Antibody replacements against an FeS cluster biogenesis domain-containing protein

The antibody Fv in this study covers a mixed surface of an FeS cluster biogenesis domain-containing protein: a helical stretch bearing acidic and aromatic side chains, with neighbouring strands and loops. Every structure and binding effect here is a computed estimate that experiments would have to confirm.

Target sequence: MVKMTIEADALNLLEKRGYSKFPLLLIVDGGGGDYSIEGGSCSLGADYSIIALDTRQTDSRYPIEIQTNTDLKIYTSDYDLAFLGDNLVLYIKDTTLHLRNDGGLLTGNVKLAKASDIAEAAKRGQLYDKNC

Starting design: VH: DVQLQESGPSLVKPSQTLSLTCSVTGDSMTKYSYSWIRKFPGNRLEYMGYVDPRGDAVYNPSLKSRISITRDTSKNQYYLDLNSVTTEDTATYYCANRMVAYWGQGTLVTVSA VL: DIVLTQSPATLSVTPGNSVSLSCRASQSVSKFLHWYQQKSHESPRLLIKAANQLASGIPSRFSGSGSGTDFTLSINSVETEDFGMYFCQQLLRRTVTFGGGTKLEIK

Predicted structure:
Amino acid sequence: MVKMTIEADALNLLEKRGYSKFPLLLIVDGGGGDYSIEGGSCSLGADYSIIALDTRQTDSRYPIEIQTNTDLKIYTSDYDLAFLGDNLVLYIKDTTLHLRNDGGLLTGNVKLAKASDIAEAAKRGQLYDKNC
Amino acid sequence: DVQLQESGPSLVKPSQTLSLTCSVTGDSMTKYSYSWIRKFPGNRLEYMGYVDPRGDAVYNPSLKSRISITRDTSKNQYYLDLNSVTTEDTATYYCANRMVAYWGQGTLVTVSA
Amino acid sequence: DIVLTQSPATLSVTPGNSVSLSCRASQSVSKFLHWYQQKSHESPRLLIKAANQLASGIPSRFSGSGSGTDFTLSINSVETEDFGMYFCQQLLRRTVTFGGGTKLEIK
Repeated sequence: MVKMTIEADALNLLEKRGYSKFPLLLIVDGGGGDYSIEGGSCSLGADYSIIALDTRQTDSRYPIEIQTNTDLKIYTSDYDLAFLGDNLVLYIKDTTLHLRNDGGLLTGNVKLAKASDIAEAAKRGQLYDKNC
Repeated sequence: DVQLQESGPSLVKPSQTLSLTCSVTGDSMTKYSYSWIRKFPGNRLEYMGYVDPRGDAVYNPSLKSRISITRDTSKNQYYLDLNSVTTEDTATYYCANRMVAYWGQGTLVTVSA
Repeated sequence: DIVLTQSPATLSVTPGNSVSLSCRASQSVSKFLHWYQQKSHESPRLLIKAANQLASGIPSRFSGSGSGTDFTLSINSVETEDFGMYFCQQLLRRTVTFGGGTKLEIK
């Protein structure tokens, strides 16, 4: 069971930016795939993203629910789970969104994006990057 | 408690299809991806590919023309078919999850006339 | 394709001494690299996740470091139970690749 504590300031940020209406994905973006915001580079430094879906329907490629202390519905995949670890904490520090686990800091800049915005940008994406 | 167990023939003739089954217990194929890995004589490991929670497979490009990985979620089993084998396909075949945290015990498959 | 090159191929060590094993990737894999140990007649065992995170149940004498293309597995004060094969594995791409392995042996 994957668990994440979302601290109040992080929750407020997500709600203010419109990330509370639809299911969320927590992913590791190494390039490629439908929710990549790295612009199709498979070799660049990967980072963690929270993606807001554009409907209440979940994505069957991300079937693993992350249990949180909030009403947010957050999902991930077994691929992404390999890089998340135990007892996640999503929190604000130095005005940016941070993610850590029991092993320490995962990232000091969790990326936020909406699936619809990614889909619009992806219409101009590079084909070789989608096959990573 | 997740367990993976390979089954299938230990001897296959050249040019035939190598077919193996992995039985999965303690886990769901609708949530997790499962893979095939082989270890050659000399200890080299090769990741062959995986099947994802939707039933879609991803293959190592070096094998793409002759490999198929499929599953049957009602039996909680997934399968390897490797076509047109040669003696160079002699290896210990492991089933594992996609991210290779759990491994089966492995089964030696010898390709010999 | 990402090639992982491990060195040395064989490393002889007296128990009680410390060692470092190298894994080099042909292109950046960020921190998405695992380390495994495989003893004779056993399945591989995960040691280090994501370059530097100790896996559950692994002794603290094991540690990992690196990012991008150069990674190191360190074993402080090697014990007799530590001898065997060590593999690195990249996880950034959709298809996983393994390094060629390092054999750690008693000397």

Heavy-chain residues carry the prefix H:, light-chain residues L:, and target residues none. Numbering runs sequentially along each chain, without an antibody numbering scheme.

At the start, H:Y32, H:S33 and H:R98 gather around the target's D78, while H:P53 and H:R54 meet the loop from S60 to P63. H:M99, L:F32 and L:L91 all touch F83, and the backbones of L:L91 and L:L92 hydrogen-bond to Y79. Each round applies script-chosen replacements to the running best and is judged against it.

Round 1. What does H:M99A do in CDR-H3? Prediction: the modelled interaction gets stronger. Methionine lies against Y79, A82 and F83, whereas alanine only grazes the helix. Some heavy-chain contacts with P63, I64 and D78 go, but L:F32 reaches Y48, L:H34 reaches F83 and L:L92 reaches A46. Removing bulk may let the light chain settle closer. This becomes the running best.

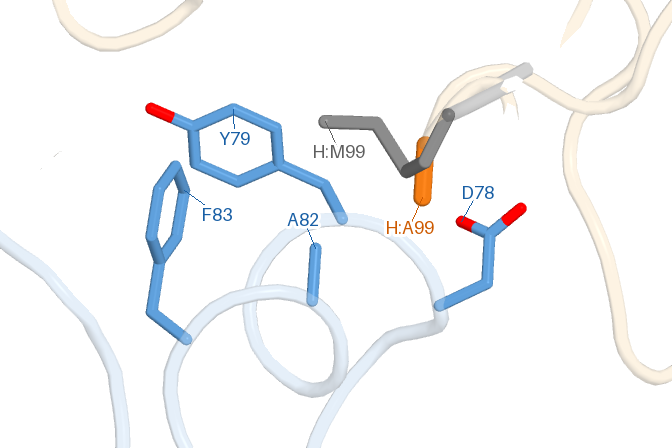
H:M99A beside D78, Y79, A82 and F83, with the old side chain gray, the new one orange and target residues blue. Dashes in these pictures mark polar contacts in a single prediction; the discussion ignores those that don't recur across predictions.

Round 2. How do H:R54K and L:L91R fare together? Prediction: the design is far less likely to bind, by the model, and has no reliable placement. In the running best, H:R54 forms a salt bridge with D59 and a hydrogen bond with S60, and L:L91 rests on F83. Lysine may miss arginine's partners, or a charge may be unwelcome beside F83; the pair cannot tell us which. Both are discarded.

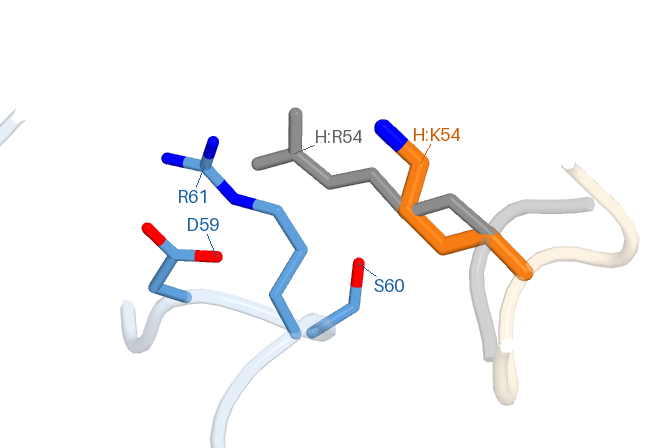
H:R54K with target residues D59, S60 and R61.

Round 3. What follows from L:F32W in CDR-L1? Prediction: affinity is expected to fall sharply, and the model finds no convincing complex. Phenylalanine nestles among V28, A46, Y48 and F83, a largely nonpolar patch. Tryptophan's double ring probably needs more room than this site offers. Phenylalanine stays.

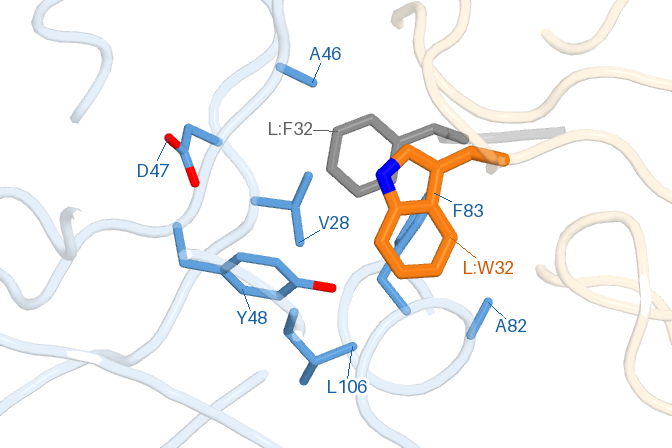
L:F32W among V28, A46, Y48, F83 and their neighbours.

Round 4. What about H:Y32W with L:K31F? Prediction: the pair is predicted to bind much worse, with no dependable pose. H:Y32 normally leans on D78, while L:K31 touches L106 and hydrogen-bonds to its backbone. Phenylalanine cannot make that bond and tryptophan adds bulk, so either could contribute. Neither is kept.

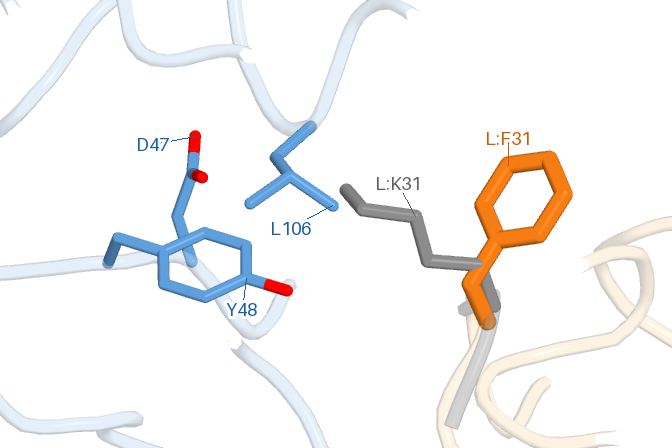
L:K31F near D47, Y48 and L106, laid onto the earlier design's pose.

Round 5. How does the design respond to L:L91M in CDR-L3? Prediction: modelled affinity is about the same. Methionine preserves the backbone hydrogen bond to Y79 and the contact with F83, and also lies against Y79 and A82. One nonpolar side chain seems to serve as well as the other, despite the wider contact. The running best keeps leucine.

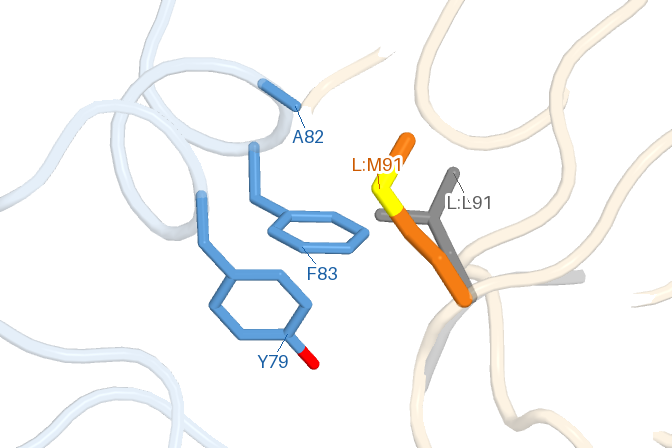
L:L91M beside Y79, A82 and F83.

Round 6. What happens with H:R98D, L:F32Y and L:L91N? Prediction: the modelled interaction gets far weaker, and its geometry becomes uncertain. The original residues cover Y79, F83 and the patch around V28. The replacements bring a negative charge near acidic D78 and polar groups into nonpolar contacts. Each is a plausible cause, none is isolated here, and all are dropped.

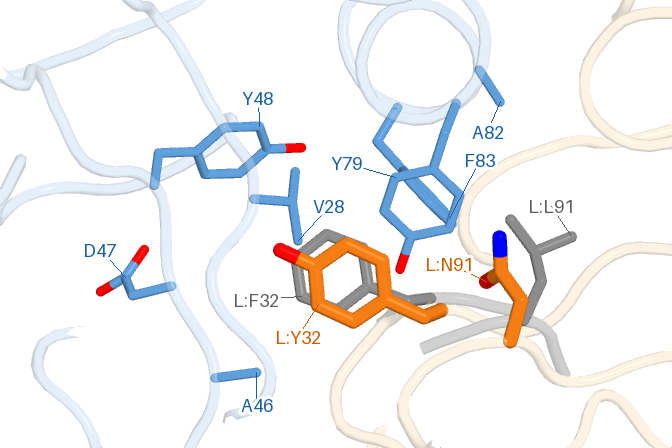
L:F32Y and L:L91N near V28, A46, Y79 and F83, laid onto the earlier design's pose.

Round 7. And L:F32Y on its own? Prediction: it is predicted to weaken binding greatly, leaving no trustworthy pose. A single added hydroxyl is enough to upset the arrangement around V28, A46, Y48 and F83. Together with the tryptophan result, this suggests a snug site with little tolerance for extra size or polarity. The replacement is rejected.

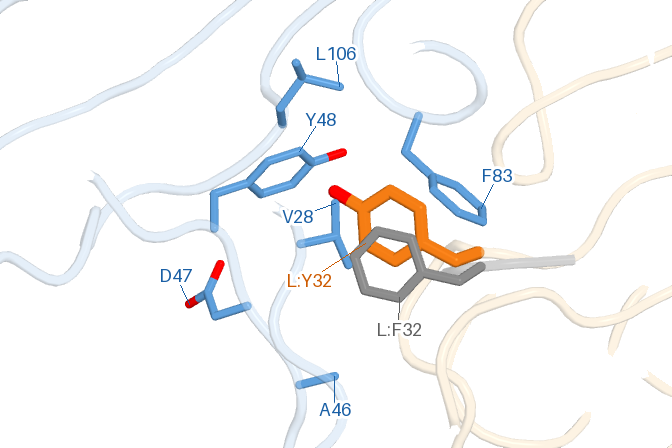
L:F32Y near V28, A46, Y48 and F83, laid onto the earlier design's pose.

Round 8. What does H:Y32W do alone in CDR-H1? Prediction: this design is much less likely to bind, by the model, which cannot place it with confidence. Tyrosine sits against D78, and the broader indole may not fit there. This replacement could account for round 4 by itself, leaving the effect of L:K31F unknown. Tyrosine remains.

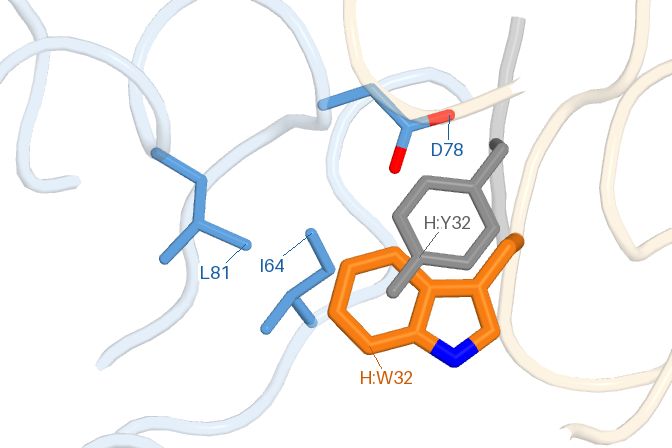
H:Y32W with I64, D78 and L81.

Round 9. Where does L:Q53M in CDR-L2 take us? Prediction: it is predicted to strengthen binding. Glutamine hydrogen-bonds to N101; methionine gives that up and settles against F83. An exposed hydrogen bond competes with water and is often worth little, so covering an aromatic ring may be the better trade. L:M53 joins the running best.

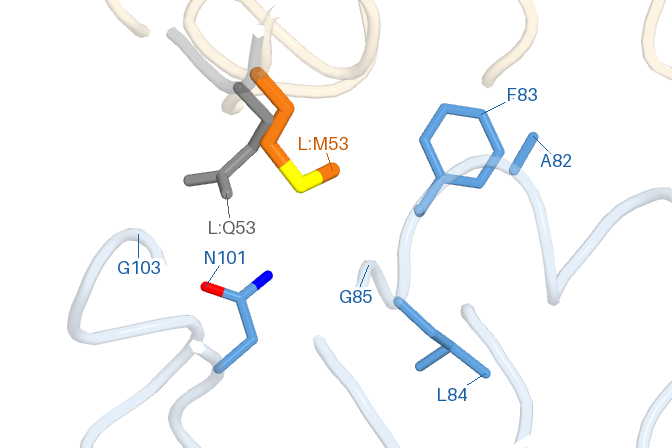
L:Q53M near F83, L84, N101 and neighbouring residues.

Round 10. What is the effect of H:A101I in CDR-H3? Prediction: the modelled interaction hardly changes. Alanine has no lasting contact with the target, while the longer isoleucine reaches A82. That small nonpolar contact apparently adds too little to matter, and the running best is unchanged.

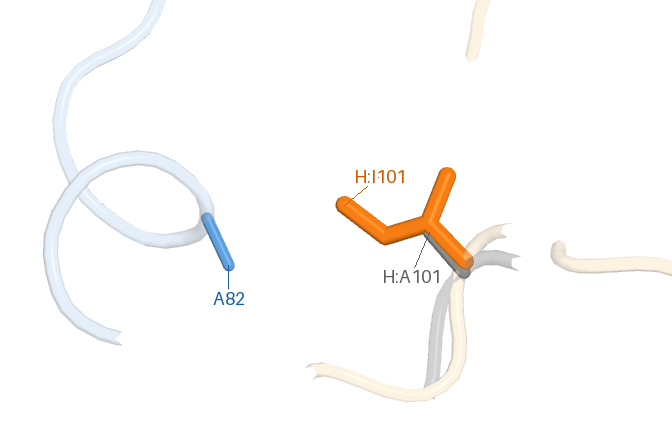
H:A101I beside A82.

Round 11. How about L:S30K with the framework replacement L:K49L? Prediction: the pair is predicted to bind worse. Both original residues only brush the target. The new L:K30 forms a salt bridge with E38 and touches S41, L44 and G45, while L:L49 meets F83. However, the antibody shifts. Despite some heavy-chain gains, L:M53 leaves F83 and L:R93 loses its hydrogen bonds to the backbones of G30 and C42. The shift may cost more than the new contacts repay, and the pair is set aside.

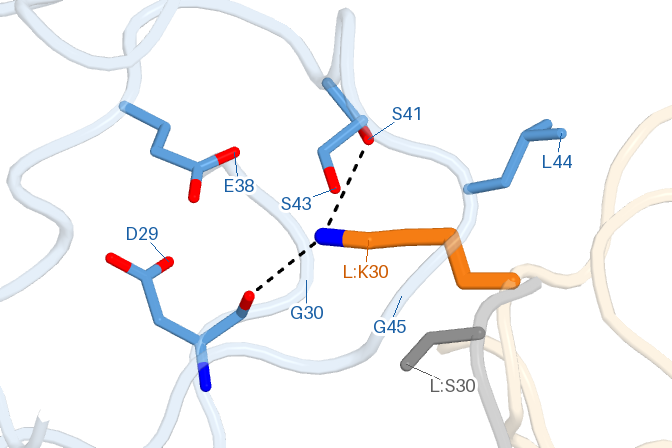
L:S30K with E38, S41, L44, G45 and nearby residues.

Round 12. What comes of H:V100S, L:K31I and L:R94K? Prediction: predicted affinity rises. L:K31 by now only skims L105, whereas isoleucine rests on A46. Nearby, L:S30 gains contact with G45 and a hydrogen bond to the A46 backbone, and L:F32 reaches G30. Position L:94 gives up its contacts with N131 and C132, and H:100 stays clear of the target. A closer CDR-L1 fit is a plausible reason, though no single replacement can take the credit. All three carry forward.

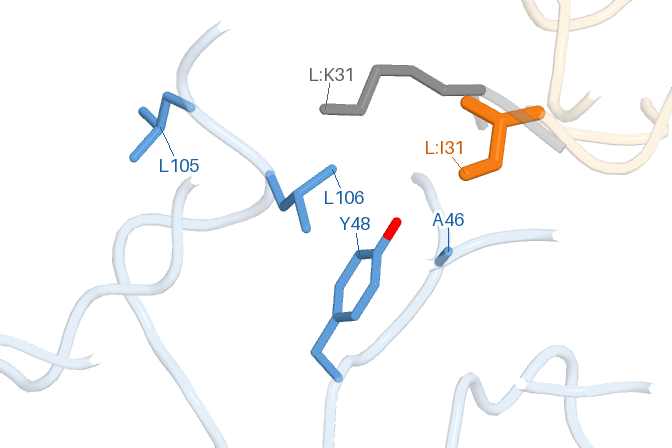
L:K31I near A46, Y48, L105 and L106.

Round 13. What if H:A101I is paired with L:L33H? Prediction: the design is more likely to bind, by the model. Neither original residue holds steady contact. H:I101 now grazes A82 and L:H33 grazes F83, while H:K31 leaves I64 and L:S30 leaves G45. These contacts do not explain the gain. H:A101I was neutral alone, but in an earlier background, so we cannot simply credit the histidine. Both enter the running best.

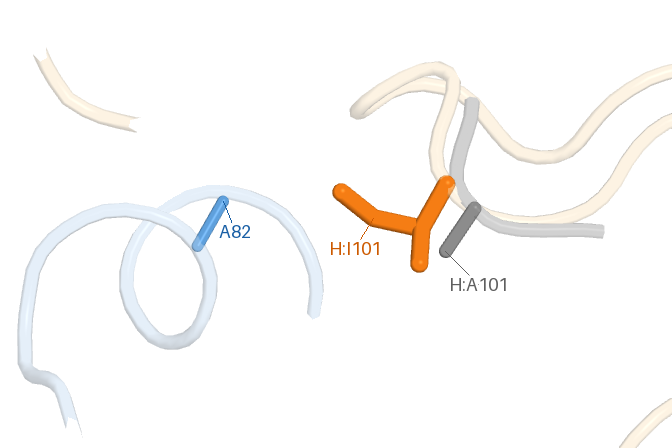
H:A101I next to the target's A82.

Round 14. What do L:T95S and L:V96S do in CDR-L3? Prediction: the modelled interaction strengthens. Neither position has a persistent target contact before or after, and L:M53 loses its contact with F83. Smaller side chains might alter how the loop sits, but the contacts offer no explanation. Both serines are retained.

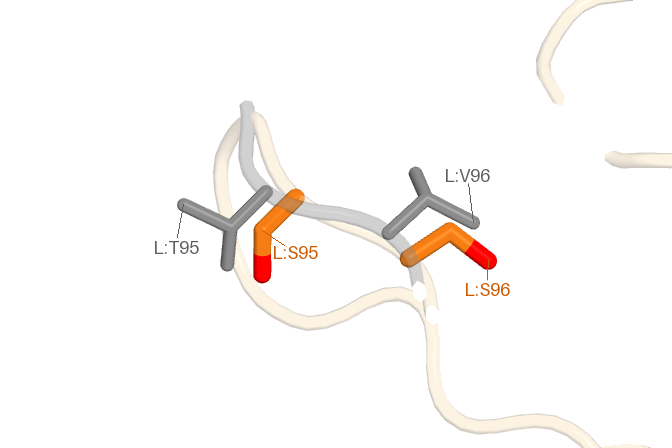
L:T95S and L:V96S, with no target residue close enough to draw.

Round 15. How do H:D52L, L:F32M and L:L91I fare as a set? Prediction: computed affinity falls steeply, and no credible pose emerges. H:D52 has only glancing contact with R61, but L:F32 spans V28, G30, A46, Y79 and F83, with L:L91 also against Y79 and F83. Losing the flat ring or moving leucine's branch point could spoil that fit, although the causes cannot be separated. The running best stands.

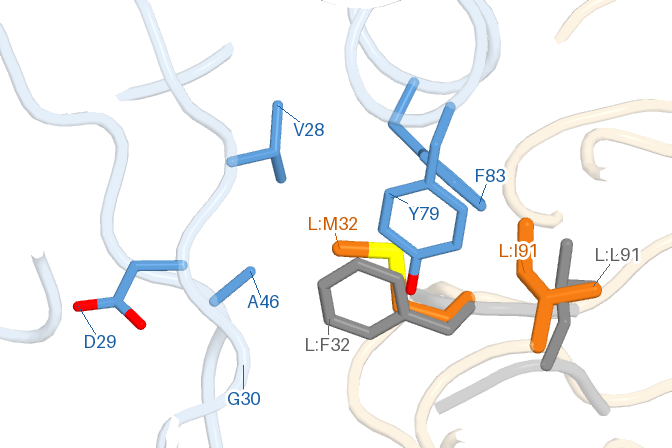
L:F32M and L:L91I near V28, G30, A46, Y79 and F83, laid onto the earlier design's pose.

Round 16. What does H:R98S do in CDR-H3? Prediction: it is predicted to weaken binding. Arginine lies along Y79, while the short serine only brushes D78. A new hydrogen bond from L:S28 to the L44 backbone evidently does not compensate. Arginine's reach, and perhaps its positive charge near D78, seems useful, so it stays.

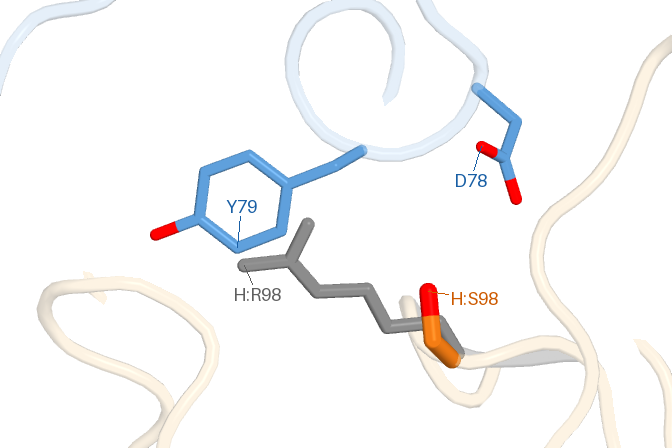
H:R98S beside D78 and Y79.

Round 17. What results from H:S100G? Prediction: modelled affinity stays roughly level. Neither residue makes steady target contact. Elsewhere, H:P53, L:K49 and L:M53 gain contacts with P63, A82 and F83 respectively, while H:R54 loses its bonds to D59 and S60 and H:I101 leaves A82. These changes may cancel out, and serine is kept.

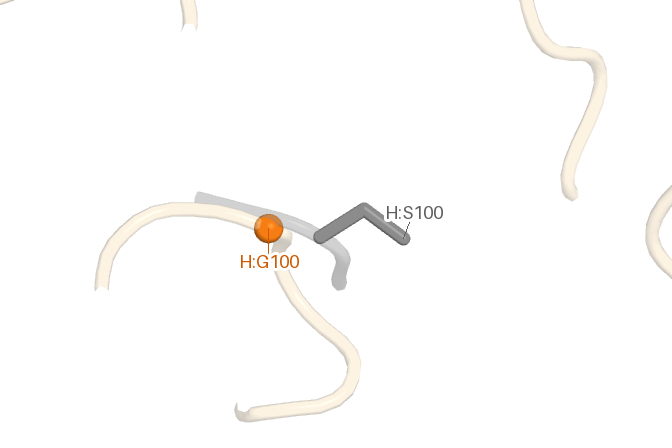
H:S100G, with no target residue near enough to draw.

The overall best is the design from round 14, carrying H:M99A, H:V100S, H:A101I, L:K31I, L:L33H, L:Q53M, L:R94K, L:T95S and L:V96S. It is predicted to bind far better than the start, and its interface is modelled with confidence.

Final design: VH: DVQLQESGPSLVKPSQTLSLTCSVTGDSMTKYSYSWIRKFPGNRLEYMGYVDPRGDAVYNPSLKSRISITRDTSKNQYYLDLNSVTTEDTATYYCANRASIYWGQGTLVTVSA VL: DIVLTQSPATLSVTPGNSVSLSCRASQSVSIFHHWYQQKSHESPRLLIKAANMLASGIPSRFSGSGSGTDFTLSINSVETEDFGMYFCQQLLRKSSTFGGGTKLEIK

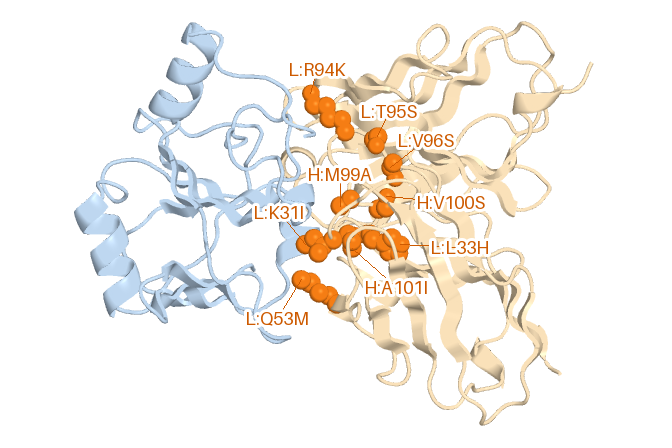
The whole final complex, with the target pale blue, the binder pale orange and side chains that differ from the start as orange spheres.

What, then, does this target want? The predictions favor close nonpolar cover around Y79 and F83: phenylalanine at L:32, leucine or methionine at L:91, and the long arginine at H:98. They also favor a small residue at H:99 and methionine at L:53, which ends up against L84. Isoleucine at L:31 and serine at L:30 suit the surface around A46, although their separate contributions are untested.

Around this centre, the preferred design keeps polar partners. H:S33 and H:N97 hydrogen-bond to D78 with H:Y32 alongside, H:R54 engages D59 and S60, and L:R93 bonds to G31 and Y79.

The predictions argue against tryptophan or tyrosine at L:32, tryptophan at H:32 and serine at H:98. Polar or charged residues at L:91 deserve caution, though they appear only in combinations. Above all, the predictions favor preserving the overall fit, since extra contacts, even a salt bridge, can come with a weaker modelled interaction when the antibody shifts.